Review of a minibinder against human ankyrin repeat domain-containing protein 22

The target was human ankyrin repeat domain-containing protein 22, with the sequence: MGILYSEPICQAAYQNDFGQVWRWVKEDSSYANVQDGFNGDTPLICACRRGHVRIVSFLLRRNANVNLKNQKERTCLHYAVKKKFTFIDYLLIILLMPVLLIGYFLMVSKTKQNEALVRMLLDAGVEVNATDCYGCTALHYACEMKNQSLIPLLLEARADPTIKNKHGESSLDIARRLKFSQIELMLRKAL

The starting binder had the sequence: SLEEAMRKEREQLEIALEILKAPEKQIEKDEKFVEQELEEARASGASPQRIRKVETGLQMIRVELADVRELREQLEKHLRDN

Computed backbone of the complex, before any changes:
């Protein structure tokens, strides 16, 4: 289910198998930076795609290179920002929303986990303004997805809202086009 | 009806509890691996900074586990009380 990887450590990171990731890196620390043959993902990118924070934390303390790019020229930060709630997250939130606001508290908790993931990568020195093959920075994707909680974190790390992608749009242009007025205000204040 | 609403709530809680079993077990397993990582770092004489990084990672896992366990316990209590 999901993405199939040729490198076992990448498959393990994607599937949230901490023990296998741990064993591969213990066997040879260079595996922390391997790039998968199918799409160029590193184990760190694989973990960030799915928000597997324990694996991300492990790879970071093993000095995984946060700035390696896959075949789409994306870093782990691009994927951490693009990450959506998993099917299981939505299922739990929906099932528990009518139960004493527990669903709402779960949603808040997952949002804070996403913020912590991004903060962890920023603290590890990821290049905040790295562009992918479409010319998009992580901030472009945060704006496109209306992710108001992550935008301040990116701006604090000096994300540049004026970088234009290959379609000629900056993050500020995206916020204007989609009429996300609070996001537009945040971006203008950072200029 | 109220009876139908309570049955649906009970079923939803039981489904949520079943869903939570795998994450809780996975976090427990991951905790064991990080405990082993810490023991190995201490035994090999790793730097205080490296040991502190592993300890911080372990504490993060323990908080995560406590949060999942508290959620499970709250759902179990709600199921018993209603």
């Amino acid at each position: 289910m999901g993405i199939l990887y040729s490198e076992p450590i990448c498959q393990a990171a994607y599937q949230n198998d901490f023990g296998q990731v741990w064993r591969w890196v213990k066997e040879d620390s260079s595996y922390a930076n391997v790039q998968d043959g199918f799409n160029g993902d590193t184990p760190l990118i694989c973990a960030c795609r799915r928000g597997h924070v324990r694996i991300v934390s492990f790879l970071l303390r093993r000095n995984a290179n946060v700035n390696l790019k896959n075949q789409k020229e994306r870093t782990c930060l691009h994927y951490a920002v693009k990450k959506k709630f998993t099917f299981i997250d939505y299922l739990l939130i929906i099932l528990l929303m009518p139960v004493l606001l527990i669903g709402y508290f779960l949603m808040v908790s997952k949002t804070k986990q996403n913020e912590a993931l991004v903060r962890m990568l920023l603290d590890a020195g990821v290049e905040v303004n790295a562009t992918d093959c479409y010319g998009c920075t992580a901030l472009h994707y945060a704006c496109e997805m209306k992710n108001q909680s992550l935008i301040p974190l990116l701006l604090e790390a000096r994300a540049d809202p004026t970088i234009k992608n290959k379609h000629g749009e900056s993050s500020l242009d995206i916020a204007r086009r989609l009429k996300f007025s609070q996001i537009e205000l945040m971006l203008r204040k950072a200029l | 009806s109220l009876e139908e609403a309570m049955r649906k709530e009970r079923e939803q809680l039981e489904i949520a509890l079943e869903i939570l079993k795998a994450p809780e077990k996975q976090i427990e397993k991951d905790e064991k691996f990080v405990e082993q990582e810490l023991e190995e770092a201490r035994a090999s004489g790793a730097s205080p900074q490296r040991i502190r990084k592993v300890e911080t990672g372990l504490q993060m896992i323990r908080v995560e586990l406590a949060d999942v366990r508290e959620l499970r316990e709250q759902l179990e209590k709600h199921l018993r009380d209603n």

All structures and effects described here are computed predictions, and none has been tested in an experiment.

The first variant changed binder glutamine 36 to glutamate and was predicted to weaken binding, so the starting design remained the reference, the best design so far. Both side chains lay against target Trp22, and Glu36 added a salt bridge to target Lys26. Binder Glu9 and Met60 lost contacts elsewhere, however, which may have outweighed the new charge pair.

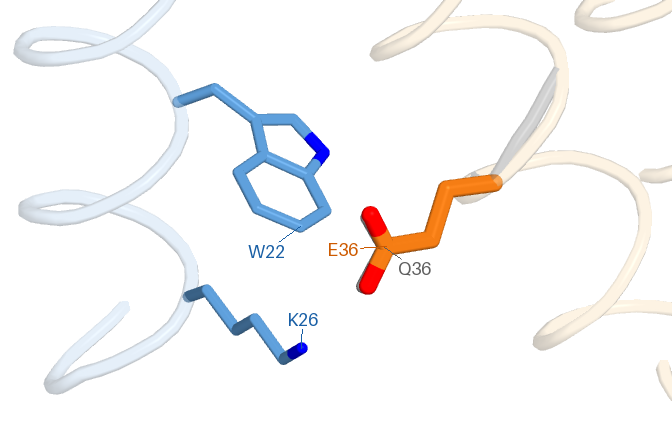
Glutamine 36 to glutamate beside target Trp22 and Lys26, with the old side chain gray, the new one orange and target residues blue. Here and below, any dashes link polar atoms that lie close in one sampled model; the text counts only contacts that most of the models share.

Changing aspartate 30 to glutamine, in the binder's first helix, was predicted to destabilize the complex severely. Asp30 had touched target Phe18 and formed a salt bridge with target Arg54. With a neutral amide there, the binder could not be placed reliably, suggesting that this charge pair anchored the interface.

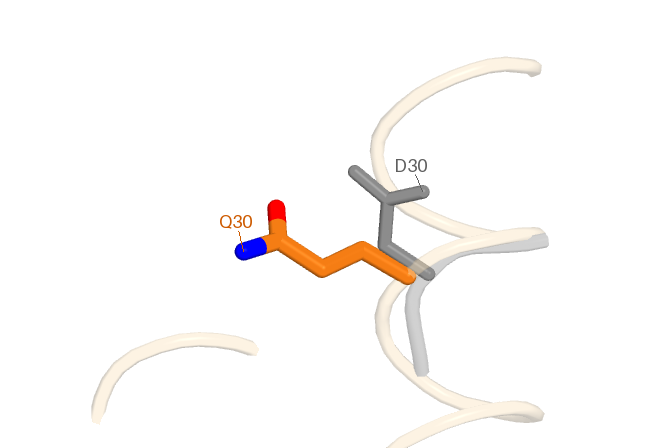
Aspartate 30 to glutamine, with the old binder superimposed on the new pose.

Predicted affinity increased with phenylalanine 33 to tyrosine, and this variant became the reference. The ring kept its place against target Phe18, Gly19 and Trp22, while a packing contact with target Arg23 gave way to a hydrogen bond. The hydroxyl probably helped by adding a polar interaction without sacrificing the aromatic fit.

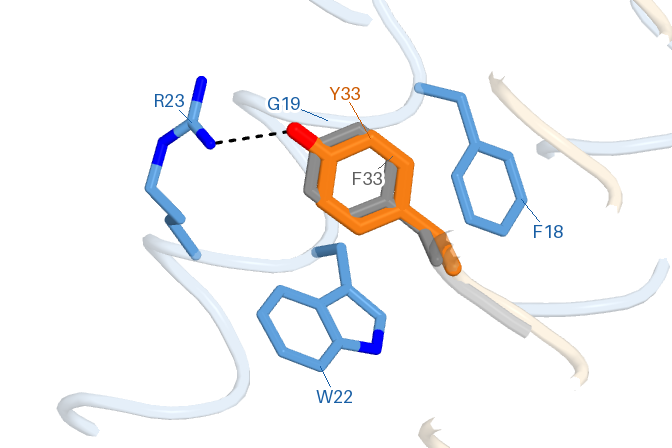
Phenylalanine 33 to tyrosine among target Phe18, Gly19, Trp22 and Arg23.

Changing glutamine 12 to isoleucine left predicted affinity about the same and was not kept. Either residue contacted target Leu95. Although isoleucine is a natural partner for leucine, nearby binder Leu13, Ile15 and Ile19 lost hydrophobic contacts, perhaps cancelling any benefit.

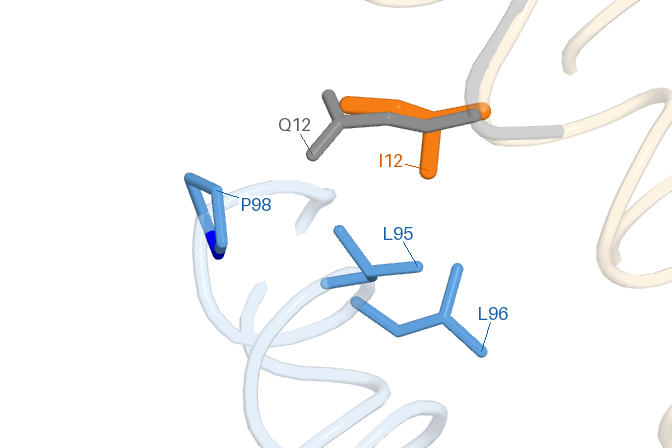
Glutamine 12 to isoleucine near target Leu95, Leu96 and Pro98.

For isoleucine 19 to arginine, the predicted effect was strongly negative. Ile19 had rested against target Leu91 and Leu92, and the variant had no dependable bound arrangement. The likely cause was the cost of pressing a charged group into a nonpolar surface.

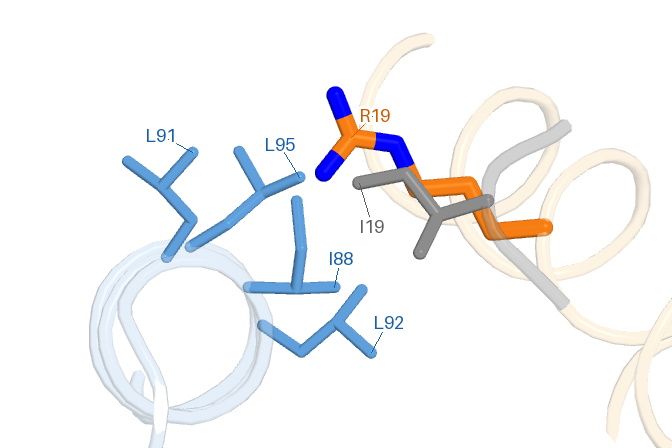
Isoleucine 19 to arginine with target Ile88, Leu91, Leu92 and Leu95.

The predicted effect of glutamine 12 to methionine was neutral, and the reference stood. The flexible, nonpolar methionine met target Leu95 as glutamine had, without finding another partner. Extra hydrophobicity at this position seemed to offer little.

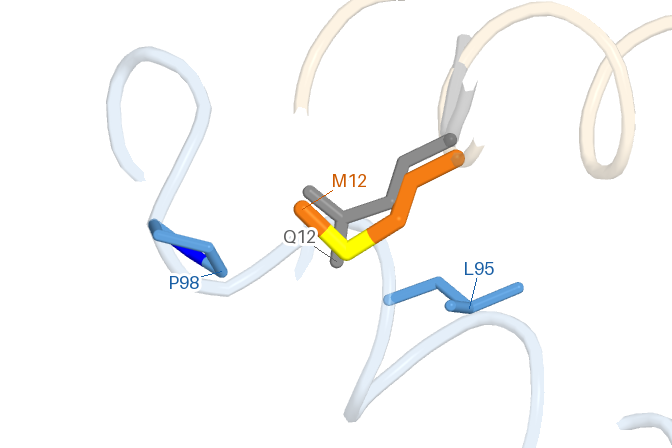
Glutamine 12 to methionine near target Leu95 and Pro98.

A variant combining isoleucine 61 to threonine, glutamine 74 to methionine and histidine 78 to tyrosine, all in the second helix, was expected to be a weaker binder. Thr61 still met target Arg54, Tyr78 retained target Val99 and Leu100, and Met74 engaged target Ile102, which glutamine had only grazed. These contacts did not explain the decline, and no single change could be blamed.

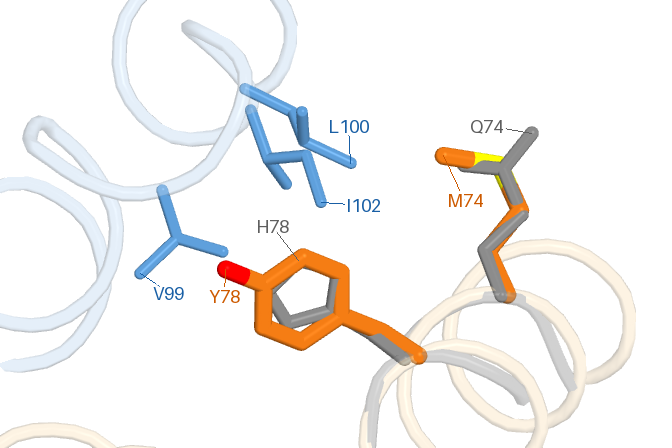
Histidine 78 to tyrosine and glutamine 74 to methionine with target Val99, Leu100 and Ile102.

With lysine 53 to arginine, predicted affinity decreased slightly. Arg53 kept the contact with target Arg61 and added hydrogen bonds to target Asn63 and the backbone of target Leu60. Such bonds compete with water, so they may have returned too little to pay for holding a long side chain still.

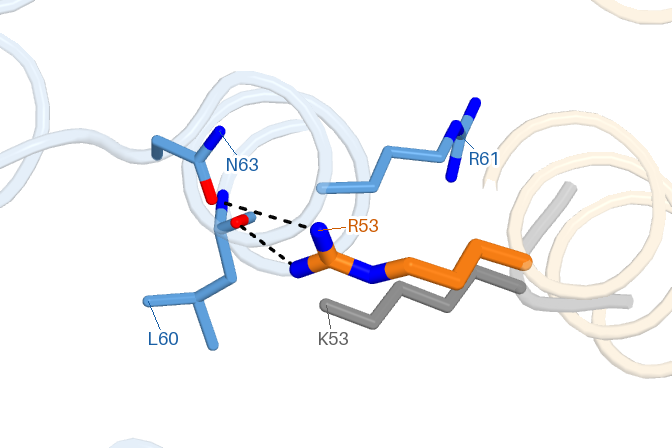
Lysine 53 to arginine beside target Leu60, Arg61 and Asn63.

Changing isoleucine 27 to aspartate was predicted to weaken binding greatly. Ile27 had only brushed target Arg54, whereas Asp27 formed a salt bridge with it. Meanwhile, binder Asp30 lost target Phe18, and binder Tyr33 and Gln36 lost target Trp22. Arg54 already paired with binder Asp30 and Glu64, so another acid may have added little while disturbing the neighboring aromatic contacts.

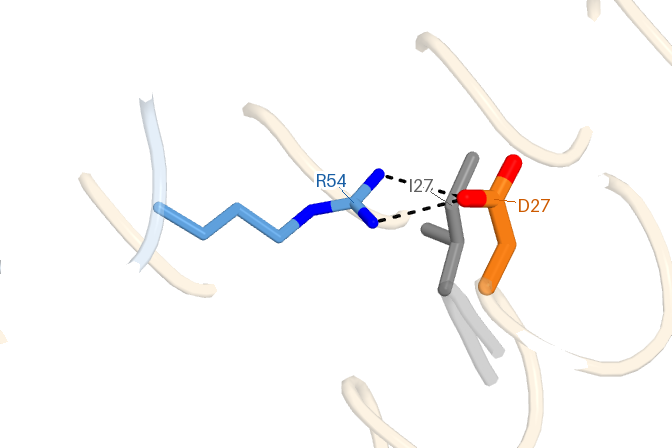
Isoleucine 27 to aspartate beside target Arg54.

Together, glutamine 12 to phenylalanine, glycine 57 to tyrosine and leucine 75 to asparagine were predicted to destabilize the complex greatly. No trustworthy binding geometry emerged. Binder Gly57 had sat just within reach of target Ser57 and Arg61, where a large ring might not fit, and Asn75 removed a hydrophobic partner of target Leu96. Either seemed a likelier cause than Phe12, at a tolerant position facing target Leu95, but the changes were not separated.

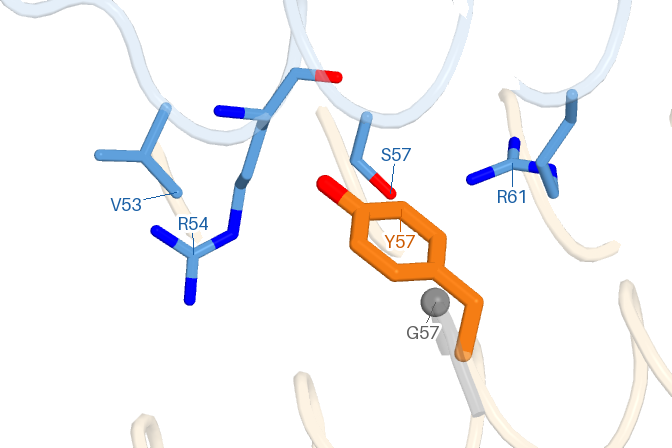
Glycine 57 to tyrosine with target Val53, Arg54, Ser57 and Arg61.

Predicted affinity hardly moved with leucine 20 to phenylalanine, which was not retained. Leu20 had marginal contact with target Leu92, and the larger ring reached target Leu96. Binder Ile15 and Ile19 lost contacts along the same leucine-rich surface, so packing appeared to be redistributed with no net gain.

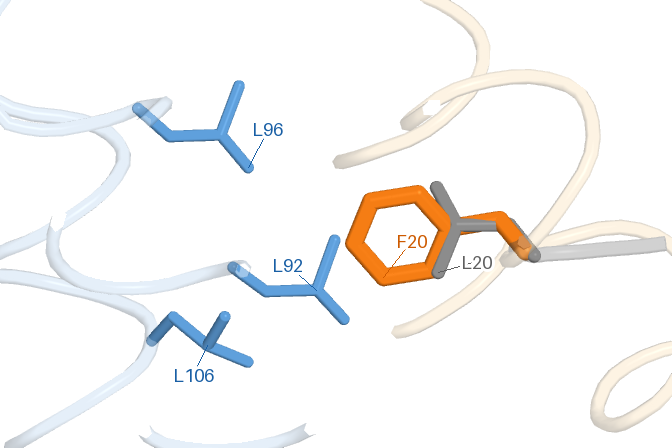
Leucine 20 to phenylalanine among target Leu92, Leu96 and Leu106.

Changing methionine 60 to leucine was predicted to stabilize the complex slightly and was carried forward. Met60 had leaned on target Arg54, while the leucine only skimmed target Val53 and Ser57. The contacts did not account for the gain, though leucine's lower flexibility may have contributed.

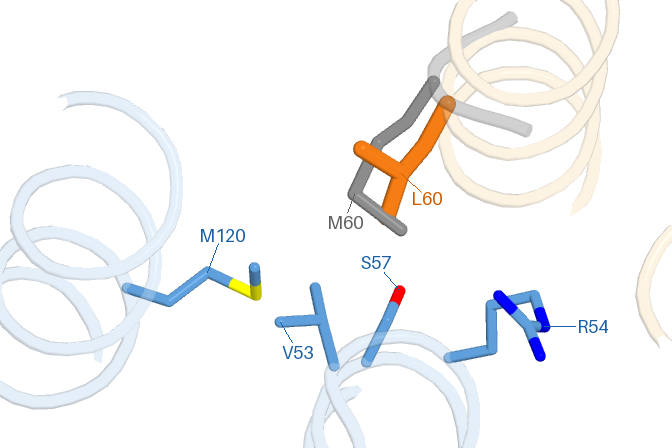
Methionine 60 to leucine with target Val53, Arg54, Ser57 and Met120.

The combination of arginine 50 to tyrosine, leucine 71 to isoleucine and glutamine 74 to methionine was predicted to strengthen binding and became the reference. Arg50 had placed a positive charge near target Arg62, whereas Tyr50 lay against target Arg61 and Arg62 and hydrogen-bonded to the latter. Further along the second helix, glancing contacts became fuller ones, with Ile71 on target Leu106 and Met74 on target Ile102 and Phe105. Relief of repulsion and better hydrophobic packing were both plausible, but their shares were unknown.

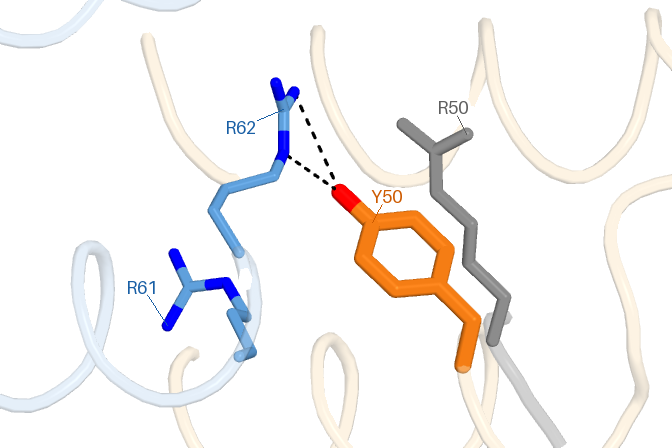
Arginine 50 to tyrosine beside target Arg61 and Arg62.

Predicted affinity decreased sharply with lysine 53 to aspartate. Lys53 had run alongside target Arg61, and the variant found no convincing placement, even though an acid might seem to suit an arginine. Aspartate may have been too short to preserve the packing, and it is also less favorable in a helix.

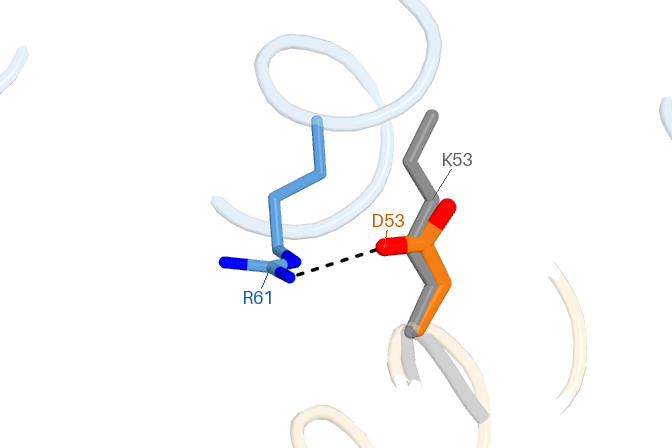
Lysine 53 to aspartate near target Arg61, with the old binder superimposed on the new pose.

Changing glutamine 12 to tryptophan had no clear predicted effect and was not adopted. Even this large ring contacted only target Leu95, as glutamine had, reinforcing the impression that the position was permissive.

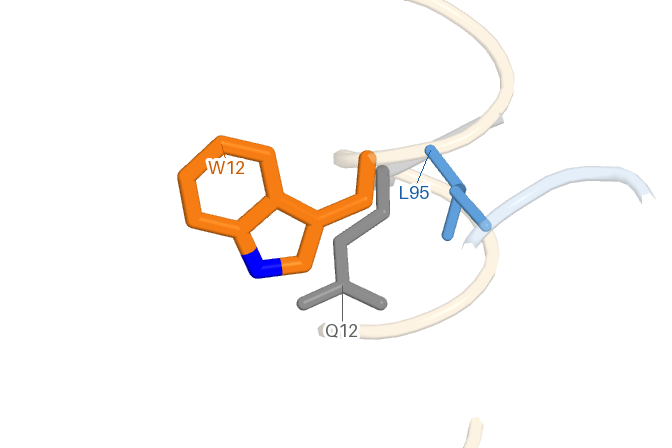
Glutamine 12 to tryptophan beside target Leu95.

The variant with leucine 13 to lysine, tyrosine 33 to glutamine and methionine 74 to valine was expected to be a much weaker binder. Lys13 kept target Val99 but lost Leu95, and Val74 kept target Ile102 but lost Phe105. Gln33 gave up target Gly19 and the hydrogen bond to Arg23, and the salt bridge from binder Glu40 to target Lys26 also disappeared. The decline could have reflected any or all of these losses.

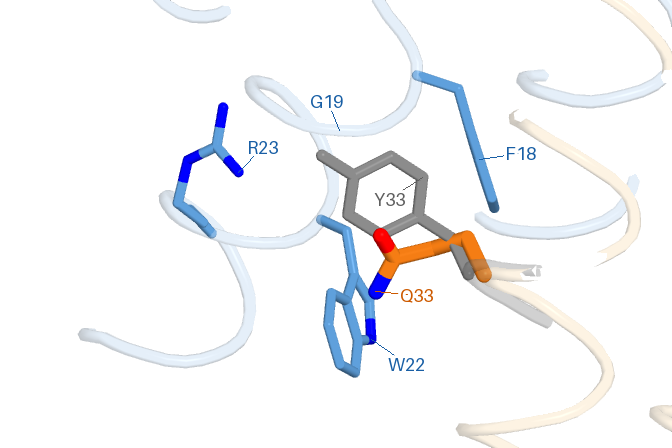
Tyrosine 33 to glutamine among target Phe18, Gly19, Trp22 and Arg23.

For proline 23 to glutamate, the predicted effect was slightly positive, making this the new reference. Pro23 had no consistent target partner, while Glu23 formed a salt bridge with target Lys110. That pairing probably helped, and removing a proline from the first helix may also have done so.

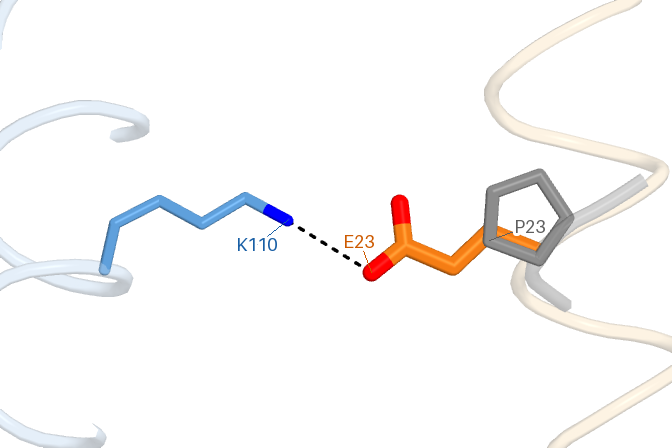
Proline 23 to glutamate beside target Lys110.

Glutamate 23 to valine, tyrosine 33 to arginine and valine 63 to isoleucine were jointly predicted to destabilize the complex. Val23 lost the bridge to target Lys110. Arg33 still covered target Phe18, Gly19 and Trp22, but brought a like charge close to target Arg23 in place of a hydrogen bond. Binder position 63 made no lasting contact in either form, so the electrostatic changes were the likelier causes, although neither was isolated here.

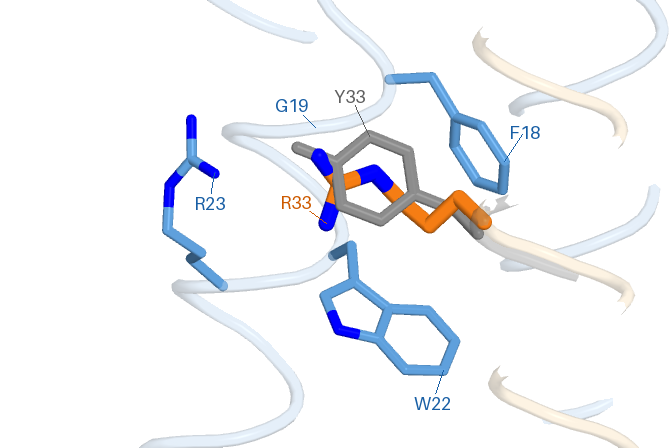
Tyrosine 33 to arginine among target Phe18, Gly19, Trp22 and Arg23.

Changing lysine 53 to glutamine left predicted binding essentially unchanged, and lysine was retained. Gln53 preserved the contact with target Arg61, although binder Glu37 and Val54 no longer packed against that residue. A positive charge therefore appeared unnecessary at this position.

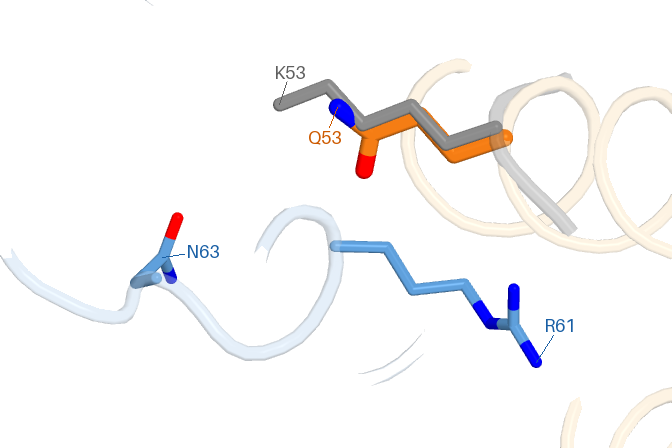
Lysine 53 to glutamine near target Arg61 and Asn63.

The best design overall had the sequence: SLEEAMRKEREQLEIALEILKAEEKQIEKDEKYVEQELEEARASGASPQYIRKVETGLQLIRVELADVREIREMLEKHLRDN

It carried proline 23 to glutamate, phenylalanine 33 to tyrosine, arginine 50 to tyrosine, methionine 60 to leucine, leucine 71 to isoleucine and glutamine 74 to methionine. It was expected to be a far stronger binder than the starting design, and its interface was modelled with confidence.

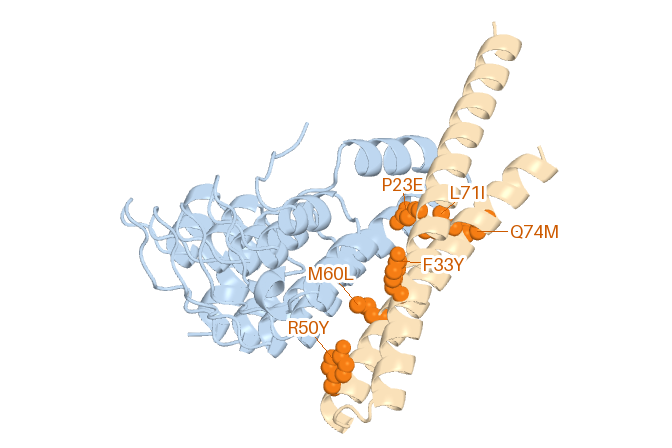
The whole final complex, with the target pale blue, the binder pale orange and side chains that differ from the start as orange spheres.

Overall, the predictions favored a binder that matched both the basic and the hydrophobic surfaces of this target. Acids at binder positions 30 and 64 paired with target Arg54, and those at 23, 37 and 40 paired with target Lys110, Arg61 and Lys26, respectively, with the strongest evidence for Asp30. Tyrosine was the preferred residue tried at position 33, combining aromatic packing with a hydrogen bond to target Arg23. The hydrophobic surface was met by nonpolar binder residues at 13, 19, 71, 74 and 75. Tyr50, Ile71 and Met74 were supported only as a group, and leucine was mildly preferred at binder position 60.

The predictions argued against arginine at binder position 19, aspartate at 27 or 53, glutamate at 36 and, less certainly, bulk at 57 or positive charge at 33 and 50. Position 53 accepted lysine or glutamine, and position 12 tolerated several side chains without gain. New salt bridges and hydrogen bonds appeared to be favored only when the surrounding packing survived.